# Substitutions in a minibinder against 3-oxoacyl-ACP reductase

The target, a bacterial 3-oxoacyl-ACP reductase: MHIVITGAAGTLGKAAAEKAREYGARVTGLDIQDLDALPHTDSYQRLDLLDRDATLACFRQLGHVDALLNIAGGFAMGDEAADPDSQQWQQMFRLNVETMRNATMGAVPLMQAQGSGAIVNIGALGALSGQGGMSAYCCAKGSVMKLTESLADELRTQNINVNAVLPSIIDTPPNREGMPDADFSSWVSPHDLAEVICFLASSAARAVHGALLPVRGLS

The starting minibinder, 65 residues long: DEKEAEFQAAARAFLREYHRDLKRIGDADRAARRRAFQKFRRQLKAKGREILGHPNASVIIPGNN

Predicted starting complex, target first:
């Protein structure tokens, strides 16, 4: 089983790679960080997922992908939705939507030729509704959730399942730095979230199509 | 670039202050919570003008998904 992980150098990406290796998968990590190697991966490639041509070429060279974990993404807040000077909208759609679209465009032709595949995307519980000061983030993650459903509907009859996890706050160093006085034990551990992601990527979940699955932890 | 990194470091400090303000205020006082957000917003705009030369800036945490 070959699992490709975008955002592999981040906290969740590393946890997903570790979990995938525990299940005996071969792991390819993709991230924009310039690294020689990454723990729990069989190969690592520096890739800017916003470069569509490079992304498509990367997947063609891989040749076979059983699961794609679209973990690349990010968070932003601070702008108001009606601020004409804001650039947060474009930034959030590039970081969260275009990255996953390009990786998916690379993986799906391989999965179609194979007659099987799984895609797992990262939504957000906080994006089930709009929140002031976070409209670009909420709309970008909402778009990921809608794209998950559309892809699932398009690919279901070809034995390719597409699902998303919707975490609350993930326990990561950046989140701890931003909220140092929070109760971290109520957040979603990257390990627990990786368990759910890898289940959705596995053959055990092959009948699950278009799920938007909350992973709330204790918050 | 160097200016963007400098801005984001300051912006993360404002974010920490904002979250501490929210914790101190609690959930019930919506007006105080809105004032804390507007203070955070003003800090971002002022720092954006200072470091980036424009006020249209926000906290961005790439890779924190």
């Amino acid at each position: 089983m070959h699992i490709v992980i975008t955002g592999a150098a981040g906290t969740l990406g590393k946890a997903a790679a570790e979990k995938a290796r525990e299940y005996g998968a071969r792991v390819t990590g993709l991230d924009i960080q310039d690294l020689d190697a990454l723990p729990h991966t069989d190969s690592y490639q520096r890739l800017d997922l916003l470069d569509r041509d490079a992304t498509l070429a990367c997947f063609r060279q891989l040749g076979h992908v059983d699961a794609l974990l679209n973990i690349a993404g990010g968070f932003a807040m601070g702008d108001e939705a009606a601020d004409p000077d804001s650039q947060q909208w474009q930034q959030m759609f590039r970081l969260n939507v275009e990255t996953m679209r390009n990786a998916t465009m690379g993986a799906v032709p391989l999965m179609q030729a194979q007659g099987s595949g799984a895609i797992v995307n990262i939504g957000a519980l906080g994006a089930l509704s709009g929140q002031g000061g976070m409209s670009a983030y909420c709309c970008a993650k909402g778009s990921v959730m809608k794209l998950t459903e559309s892809l699932a509907d398009e690919l279901r009859t070809q034995n390719i399942n597409v699902n998303a996890v919707l975490p609350s706050i993930i326990d990561t160093p950046p989140n701890r730095e931003g909220m140092p006085d929070a109760d971290f034990s109520s957040w979603v551990s990257p390990h627990d979230l990786a368990e759910v992601i890898c289940f959705l990527a596995s053959s055990a979940a092959r009948a699950v199509h278009g799920a938007l699955l909350p992973v709330r932890g204790l918050s | 670039d160097e200016k963007e990194a400098e801005f984001q470091a300051a912006a993360r400090a404002f974010l920490r202050e904002y979250h501490r303000d929210l914790k101190r205020i609690g959930d019930a006082d919506r007006a105080a919570r809105r004032r804390a957000f507007q203070k955070f917003r003003r800090q971002l705009k002022a720092k954006g003008r200072e470091i980036l030369g424009h006020p249209n800036a926000s906290v961005i945490i790439p890779g924190n998904n």

The binder's C-terminal strand pairs with the target strand that carries Phe75 and Met77, and its tail reaches target Ile122 and Lys141. Its first helix lies against target Met77 and Glu177 through Asp181, while its second meets the target's acidic Glu80 and Asp83. All structures and outcomes here are computed predictions, not laboratory measurements.

## Design 1

The substitution is asparagine 65 to phenylalanine, at the binder's tip. The asparagine hydrogen-bonds to the target's Lys141 and Ile71 backbone and rests against Gly73 and Ile122. Is the variant predicted to bind more strongly than the start, or more weakly?

More weakly. The ring contacts target Leu12, Gly73, Lys141 and Ile170, and its backbone bonds to target Thr11. These gains apparently fail to repay the lost hydrogen bonds and contacts elsewhere, including binder Lys45's salt bridge to target Asp83.

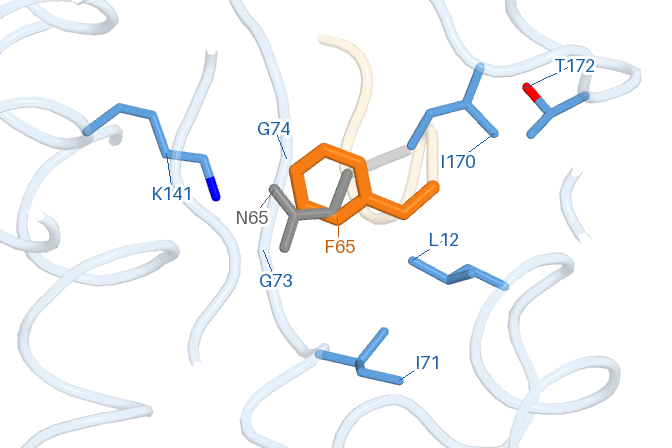
Asparagine 65 (gray) to phenylalanine (orange), with target residues in blue, including Leu12, Ile71 and Lys141. Each close-up shows one of several predicted models, with close polar atoms joined by dashes; the text follows the consensus of the predictions, so the two can differ.

## Design 2

In the binder's second helix, phenylalanine 37 to histidine replaces a ring lying against target Gly133. True or false: this design is expected to outperform the best design so far.

False, it is expected to fall far short. No reliable bound arrangement emerges, so its contacts are unknown. The smaller, more polar ring may cover this surface poorly.

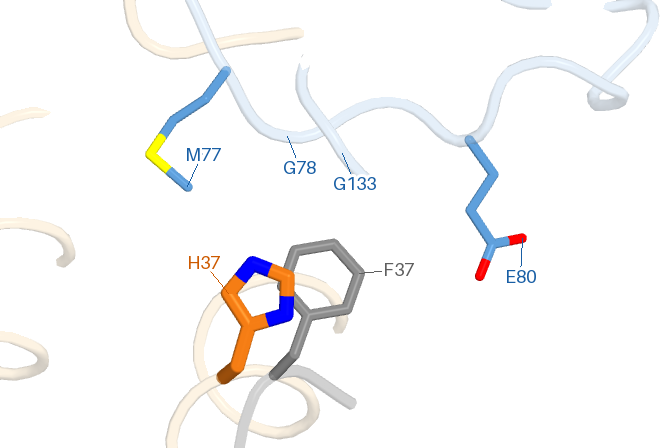
Phenylalanine 37 to histidine, with target Met77, Gly78, Glu80 and Gly133.

## Design 3

Leucine 15 to methionine alters a first-helix residue that only grazes target Met77 and Gly178. Is the effect on predicted affinity enhancing, neutral or detrimental?

Enhancing, and the substitution is kept. Binder Met15 settles against target Met77, probably because its longer, flexible side chain reaches where branched leucine cannot. The gain comes even though binder Asn56 lets go of target Asp85.

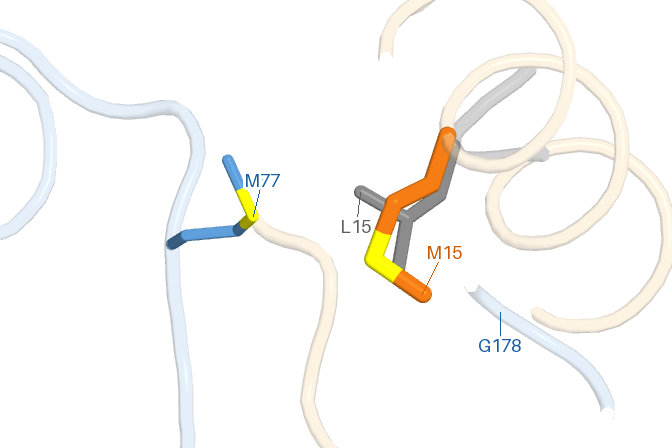
Leucine 15 to methionine, with target Met77 and Gly178.

## Design 4

Asparagine 64 to tyrosine changes a tail residue that hydrogen-bonds to target Thr172 and Asn175 and leans on Pro174. Which better describes the modelled variant: a stronger binder than the best design so far, or a weaker one?

A far weaker one. The binder cannot be placed with confidence. A bulky ring plausibly does not fit where the small amide sits.

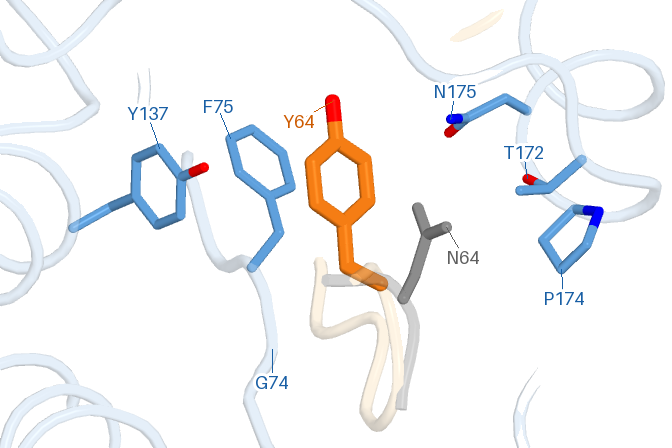
Asparagine 64 to tyrosine, with target Phe75, Thr172, Pro174 and Asn175.

## Design 5

Valine 59 to methionine falls in the binder's strand, where the valine pairs backbone to backbone with target Met77. True or false: predicted binding improves.

False, it declines sharply. The methionine touches target Phe75, and binder Arg12 gains a salt bridge to target Glu177, but the backbone bond to Met77 disappears. Beta-branched valine favors an extended backbone and likely helps keep the strands paired.

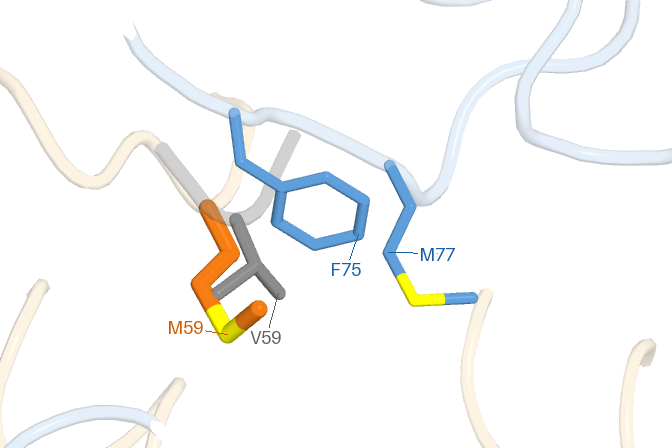
Valine 59 to methionine, with target Phe75 and Met77.

## Design 6

This design combines phenylalanine 37 to leucine with isoleucine 61 to valine. The phenylalanine contacts target Gly78, Glu80 and Gly133; the isoleucine, in the strand, bonds to target Phe75's backbone and touches Phe75 and Pro174. Is the pair enhancing, neutral or detrimental for computed affinity?

Severely detrimental, with no dependable model of the complex. Both side chains shrink, which may leave gaps, but neither substitution can be blamed alone.

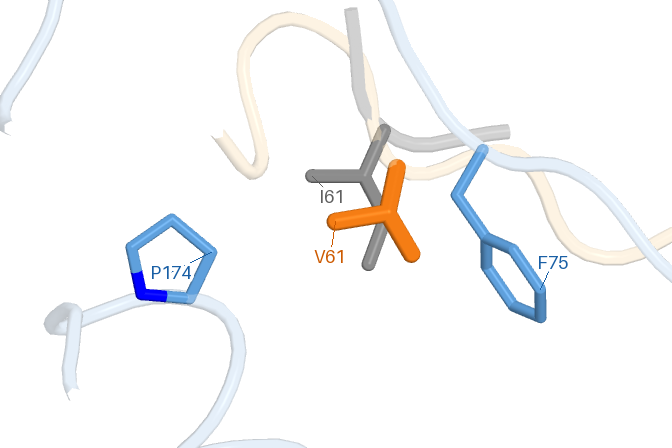
Isoleucine 61 to valine, with target Phe75 and Pro174.

## Design 7

Proline 62 to methionine replaces a strand residue in faint contact with target Gly73, Gly74 and Leu95. Should we expect a stronger binder or a weaker one?

The prediction is a weaker one. Methionine sits against target Leu95, while binder Phe37 loses touch with target Glu80. Proline's rigidity may do more to position the tail than the added contact can replace.

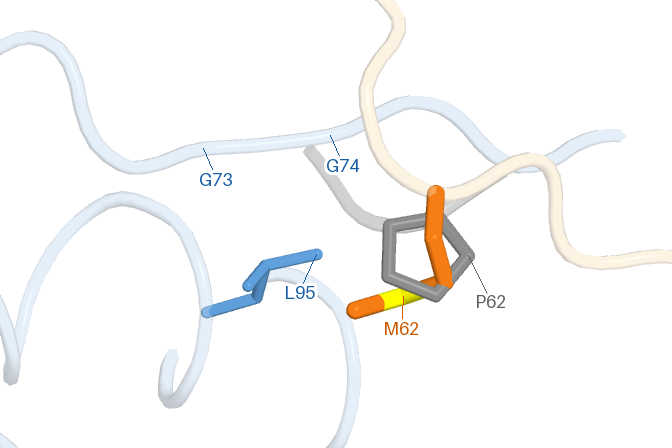
Proline 62 to methionine, with target Gly73, Gly74 and Leu95.

## Design 8

Asparagine 56 to serine lies in the loop before the binder's strand, at a position that now has no lasting target contact. True or false: the variant is predicted to outperform the best design so far.

True, and it is carried forward. Serine makes no steady contact either, but binder Val59 now rests on target Met77 and bonds through its backbone to target Gln88, although binder Lys45 loses its salt bridge. The smaller residue may let the loop seat the strand better.

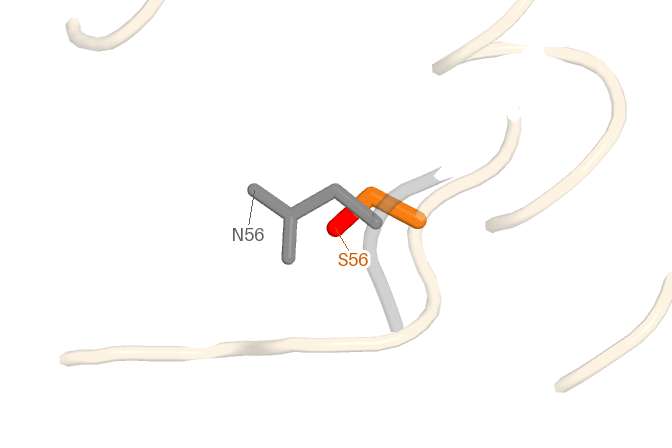
Asparagine 56 to serine, with no target residue close enough to draw.

## Design 9

Phenylalanine 7 to tyrosine adds a hydroxyl to a first-helix residue with no steady target contact. How does it rate for modelled affinity: enhancing, neutral or detrimental?

Detrimental. Tyrosine also stays clear of the target. Polar contacts appear with target Asp79, Asp83 and Gly178, while binder Ser58 and Val59 give up contacts at target Gln88 and Met77. The effect seems indirect, and the contacts do not clearly explain it.

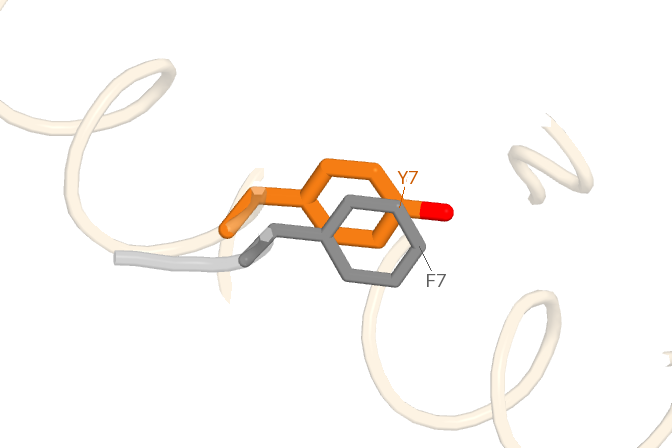
Phenylalanine 7 to tyrosine, with no target residue nearby.

## Design 10

Asparagine 65 to phenylalanine returns, now in a binder carrying Met15 and Ser56. The asparagine still bonds to target Ile71 and Lys141 and touches Gly73 and Ile122. Is predicted binding stronger or weaker than in the best design so far?

Weaker. The ring fits among target Leu12, Gly73, Ile122, Lys141 and Ile170, and new hydrogen bonds reach target Thr11, Thr172 and Gly178. However, the asparagine's bonds are gone and binder Ser58 and Val59 lose contacts, suggesting that accommodating the ring disturbs the strand.

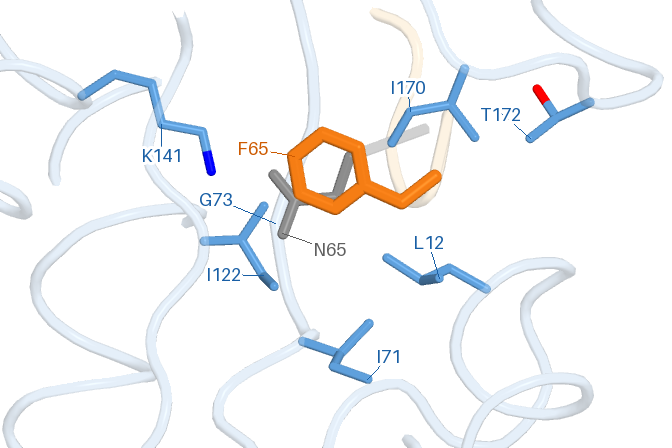
Asparagine 65 to phenylalanine, with target Leu12, Ile122, Lys141 and Ile170.

## Design 11

Alanine 57 to arginine changes a binder loop residue that just brushes target Met77, Gly78 and Asp79. True or false: the variant beats the best design so far in computed binding.

False, it trails by a wide margin. Arginine only skims target Asp79 and Gln87, forming no salt bridge, and binder Val59 loses its bond to target Gln88. A long, charged side chain may crowd the approach to the strand.

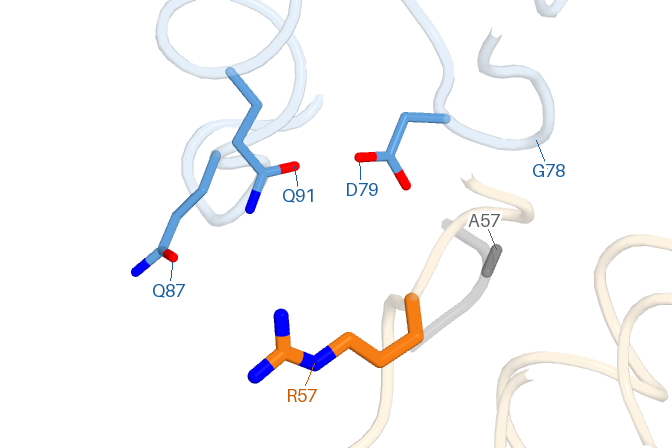
Alanine 57 to arginine, with target Gly78, Asp79, Gln87 and Gln91.

## Design 12

Leucine 44 to alanine comes together with asparagine 65 to phenylalanine. The leucine, in the second helix, has no steady target contact; the asparagine bonds to target Ile71 and Lys141 and touches Gly73 and Ile122. Is the predicted effect enhancing, neutral or detrimental?

Enhancing, and both substitutions are kept. Binder Phe65 nestles among target Leu12, Ile71, Gly73, Ile122, Lys141 and Ile170, while the alanine stays off the target. Binder Phe40 gains contact with target Gly78, and binder Asn64 with target Phe75, though the strand loses some packing.

Only Ala44 separates this binder from design 10, so it helps when Phe65 is present, perhaps by letting the binder adjust around the seated ring. Its effect alone is untested.

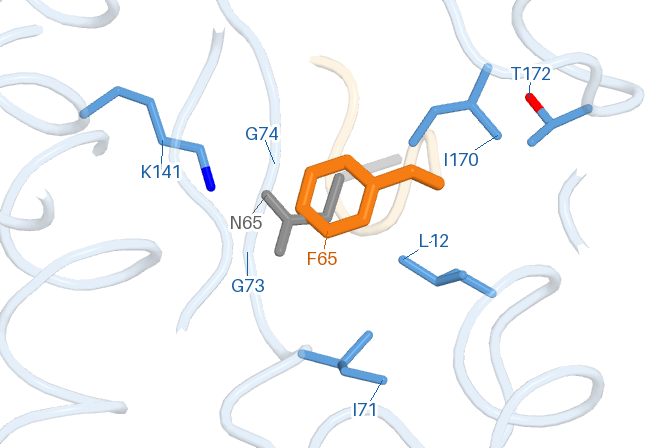
Asparagine 65 to phenylalanine, with target Leu12, Ile71, Lys141 and Ile170.

## Design 13

Isoleucine 60 to glutamine replaces a strand residue resting against target Gln91. Which fits the prediction better: a stronger binder or a weaker one?

A much weaker one. Glutamine makes only glancing contact with target Phe75, Ala76 and Gln91. The tail gains a bond to target Asn175, but contacts with target Glu80, Asp83 and Gln88 drop away. As at position 59, a hydrophobic, beta-branched residue probably steadies the strand.

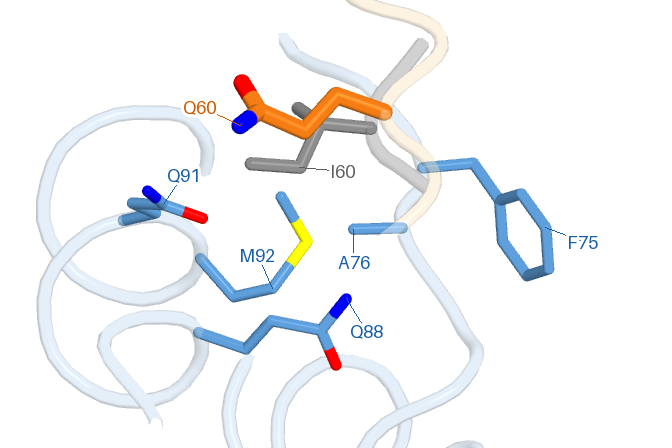
Isoleucine 60 to glutamine, with target Phe75, Ala76, Gln88 and Gln91.

## Design 14

Alanine 5 to glutamate puts a charge early in the binder's first helix, where the alanine has no steady target contact. True or false: this design is expected to outperform the best design so far.

False, the two are predicted to roughly tie, and alanine stays. Binder Ile60 picks up contact with target Gln88, but the glutamate remains off the interface, which likely explains the indifference.

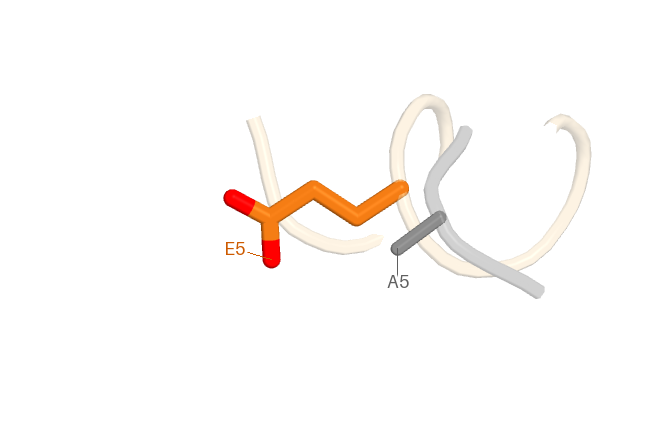
Alanine 5 to glutamate, with no target residue in range.

## Design 15

Asparagine 64 to aspartate adds charge to the tail with little change in size. The asparagine now touches target Phe75 and bonds through its backbone to target Thr172. Is this enhancing, neutral or detrimental for computed affinity?

Strongly detrimental. Aspartate forms a salt bridge with target Lys141 but abandons the asparagine's contacts. Binder Phe65 trades target Ile71 for Phe75, and binder Val59 and Ile60 lose contacts too. The charge may pull the tail out of position, and shielding a carboxylate from water is generally costly.

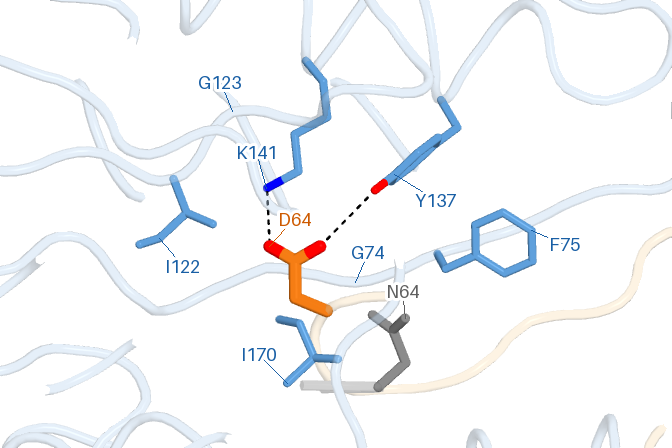
Asparagine 64 to aspartate, with target Phe75, Ile122, Tyr137 and Lys141.

## Design 16

Histidine 54 to arginine alters a binder loop residue with no lasting hold on the target. Is the modelled variant a stronger binder or a weaker one?

Neither; predicted binding is about the same, so histidine stays. Binder Phe37 adds contact with target Met77, but arginine finds no steady partner on the target, probably leaving its charge little to contribute.

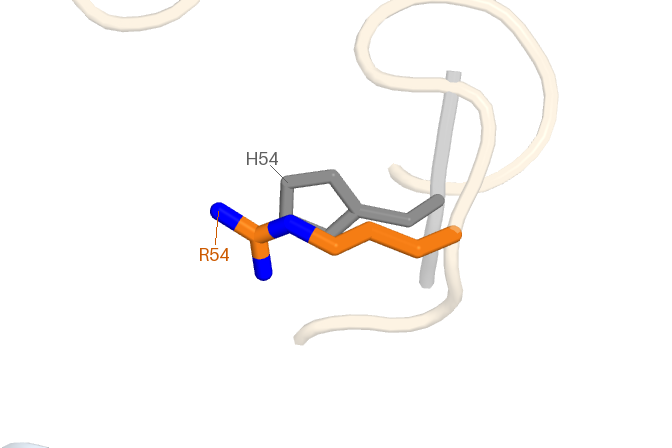
Histidine 54 to arginine, with no target residue near enough to show.

## Design 17

Asparagine 64 to leucine swaps the tail's amide, which touches target Phe75 while its backbone bonds to target Thr172, for a nonpolar group of similar size. True or false: predicted binding surpasses that of the best design so far.

False, it falls short. Leucine lies against target Phe75, Pro174 and Asn175, but the Thr172 bond disappears and binder Phe65 loses target Ile71 and Ile122. Together with tyrosine and aspartate, this suggests that the position suits a small, polar, uncharged residue.

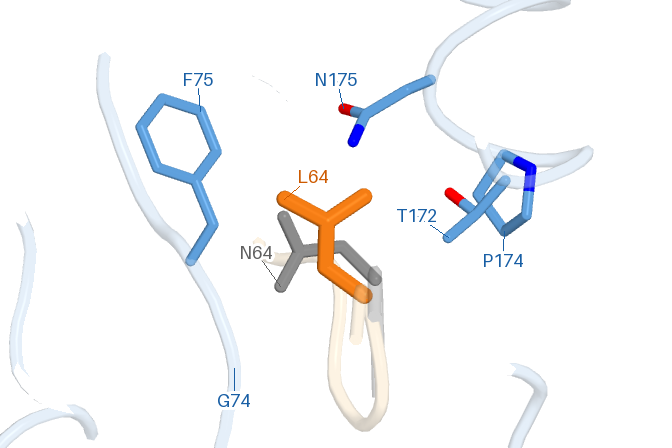
Asparagine 64 to leucine, with target Phe75, Thr172, Pro174 and Asn175.

## The best design overall

Design 12 is the best, with a confidently modelled interface and predicted binding far better than the start's. It carries leucine 15 to methionine, leucine 44 to alanine, asparagine 56 to serine and asparagine 65 to phenylalanine.

Its sequence: DEKEAEFQAAARAFMREYHRDLKRIGDADRAARRRAFQKFRRQAKAKGREILGHPSASVIIPGNF

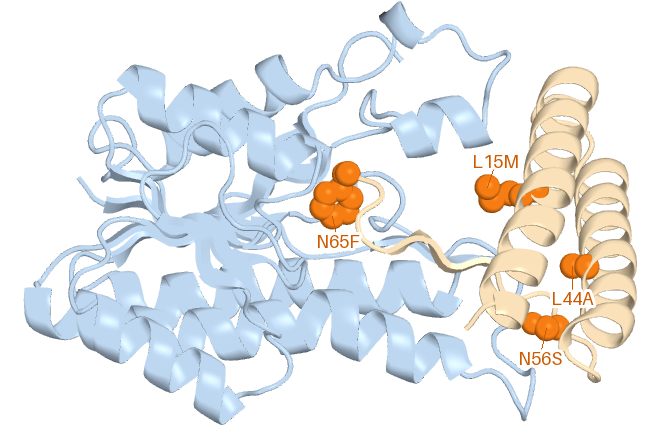
The final complex, with the target pale blue, the binder pale orange and side chains that differ from the start as orange spheres.

## What this target wants from a binder

The predictions favor a binder whose backbone pairs with target Met77, Phe75 and Gly73 through positions 59, 61 and 63. Beta-branched Val59 and Ile60 and rigid Pro62 appear to support that binder strand, and the preceding loop does best with small residues at 56 and 57. In the tail, neutral, polar Asn64 beats every alternative tried. Binder Phe65 fills the largely hydrophobic pocket at target Leu12, Ile71, Ile122 and Ile170, but comes out ahead only alongside binder Ala44.

On the binder's helices, the predictions favor a flexible hydrophobic residue at 15, joining Tyr18 and Phe40 around target Met77, and a nonpolar aromatic ring at 37. Binder Arg20 pairs with target Asp181, and binder Arg41 with target Glu80 and Asp83, though neither position is varied.

The predictions disfavor long, flexible replacements in the strand, arginine at 57, histidine at 37, and a bulky, acidic or nonpolar residue at 64. A new salt bridge or hydrophobic contact is not expected to help when it unseats the strand or the tail.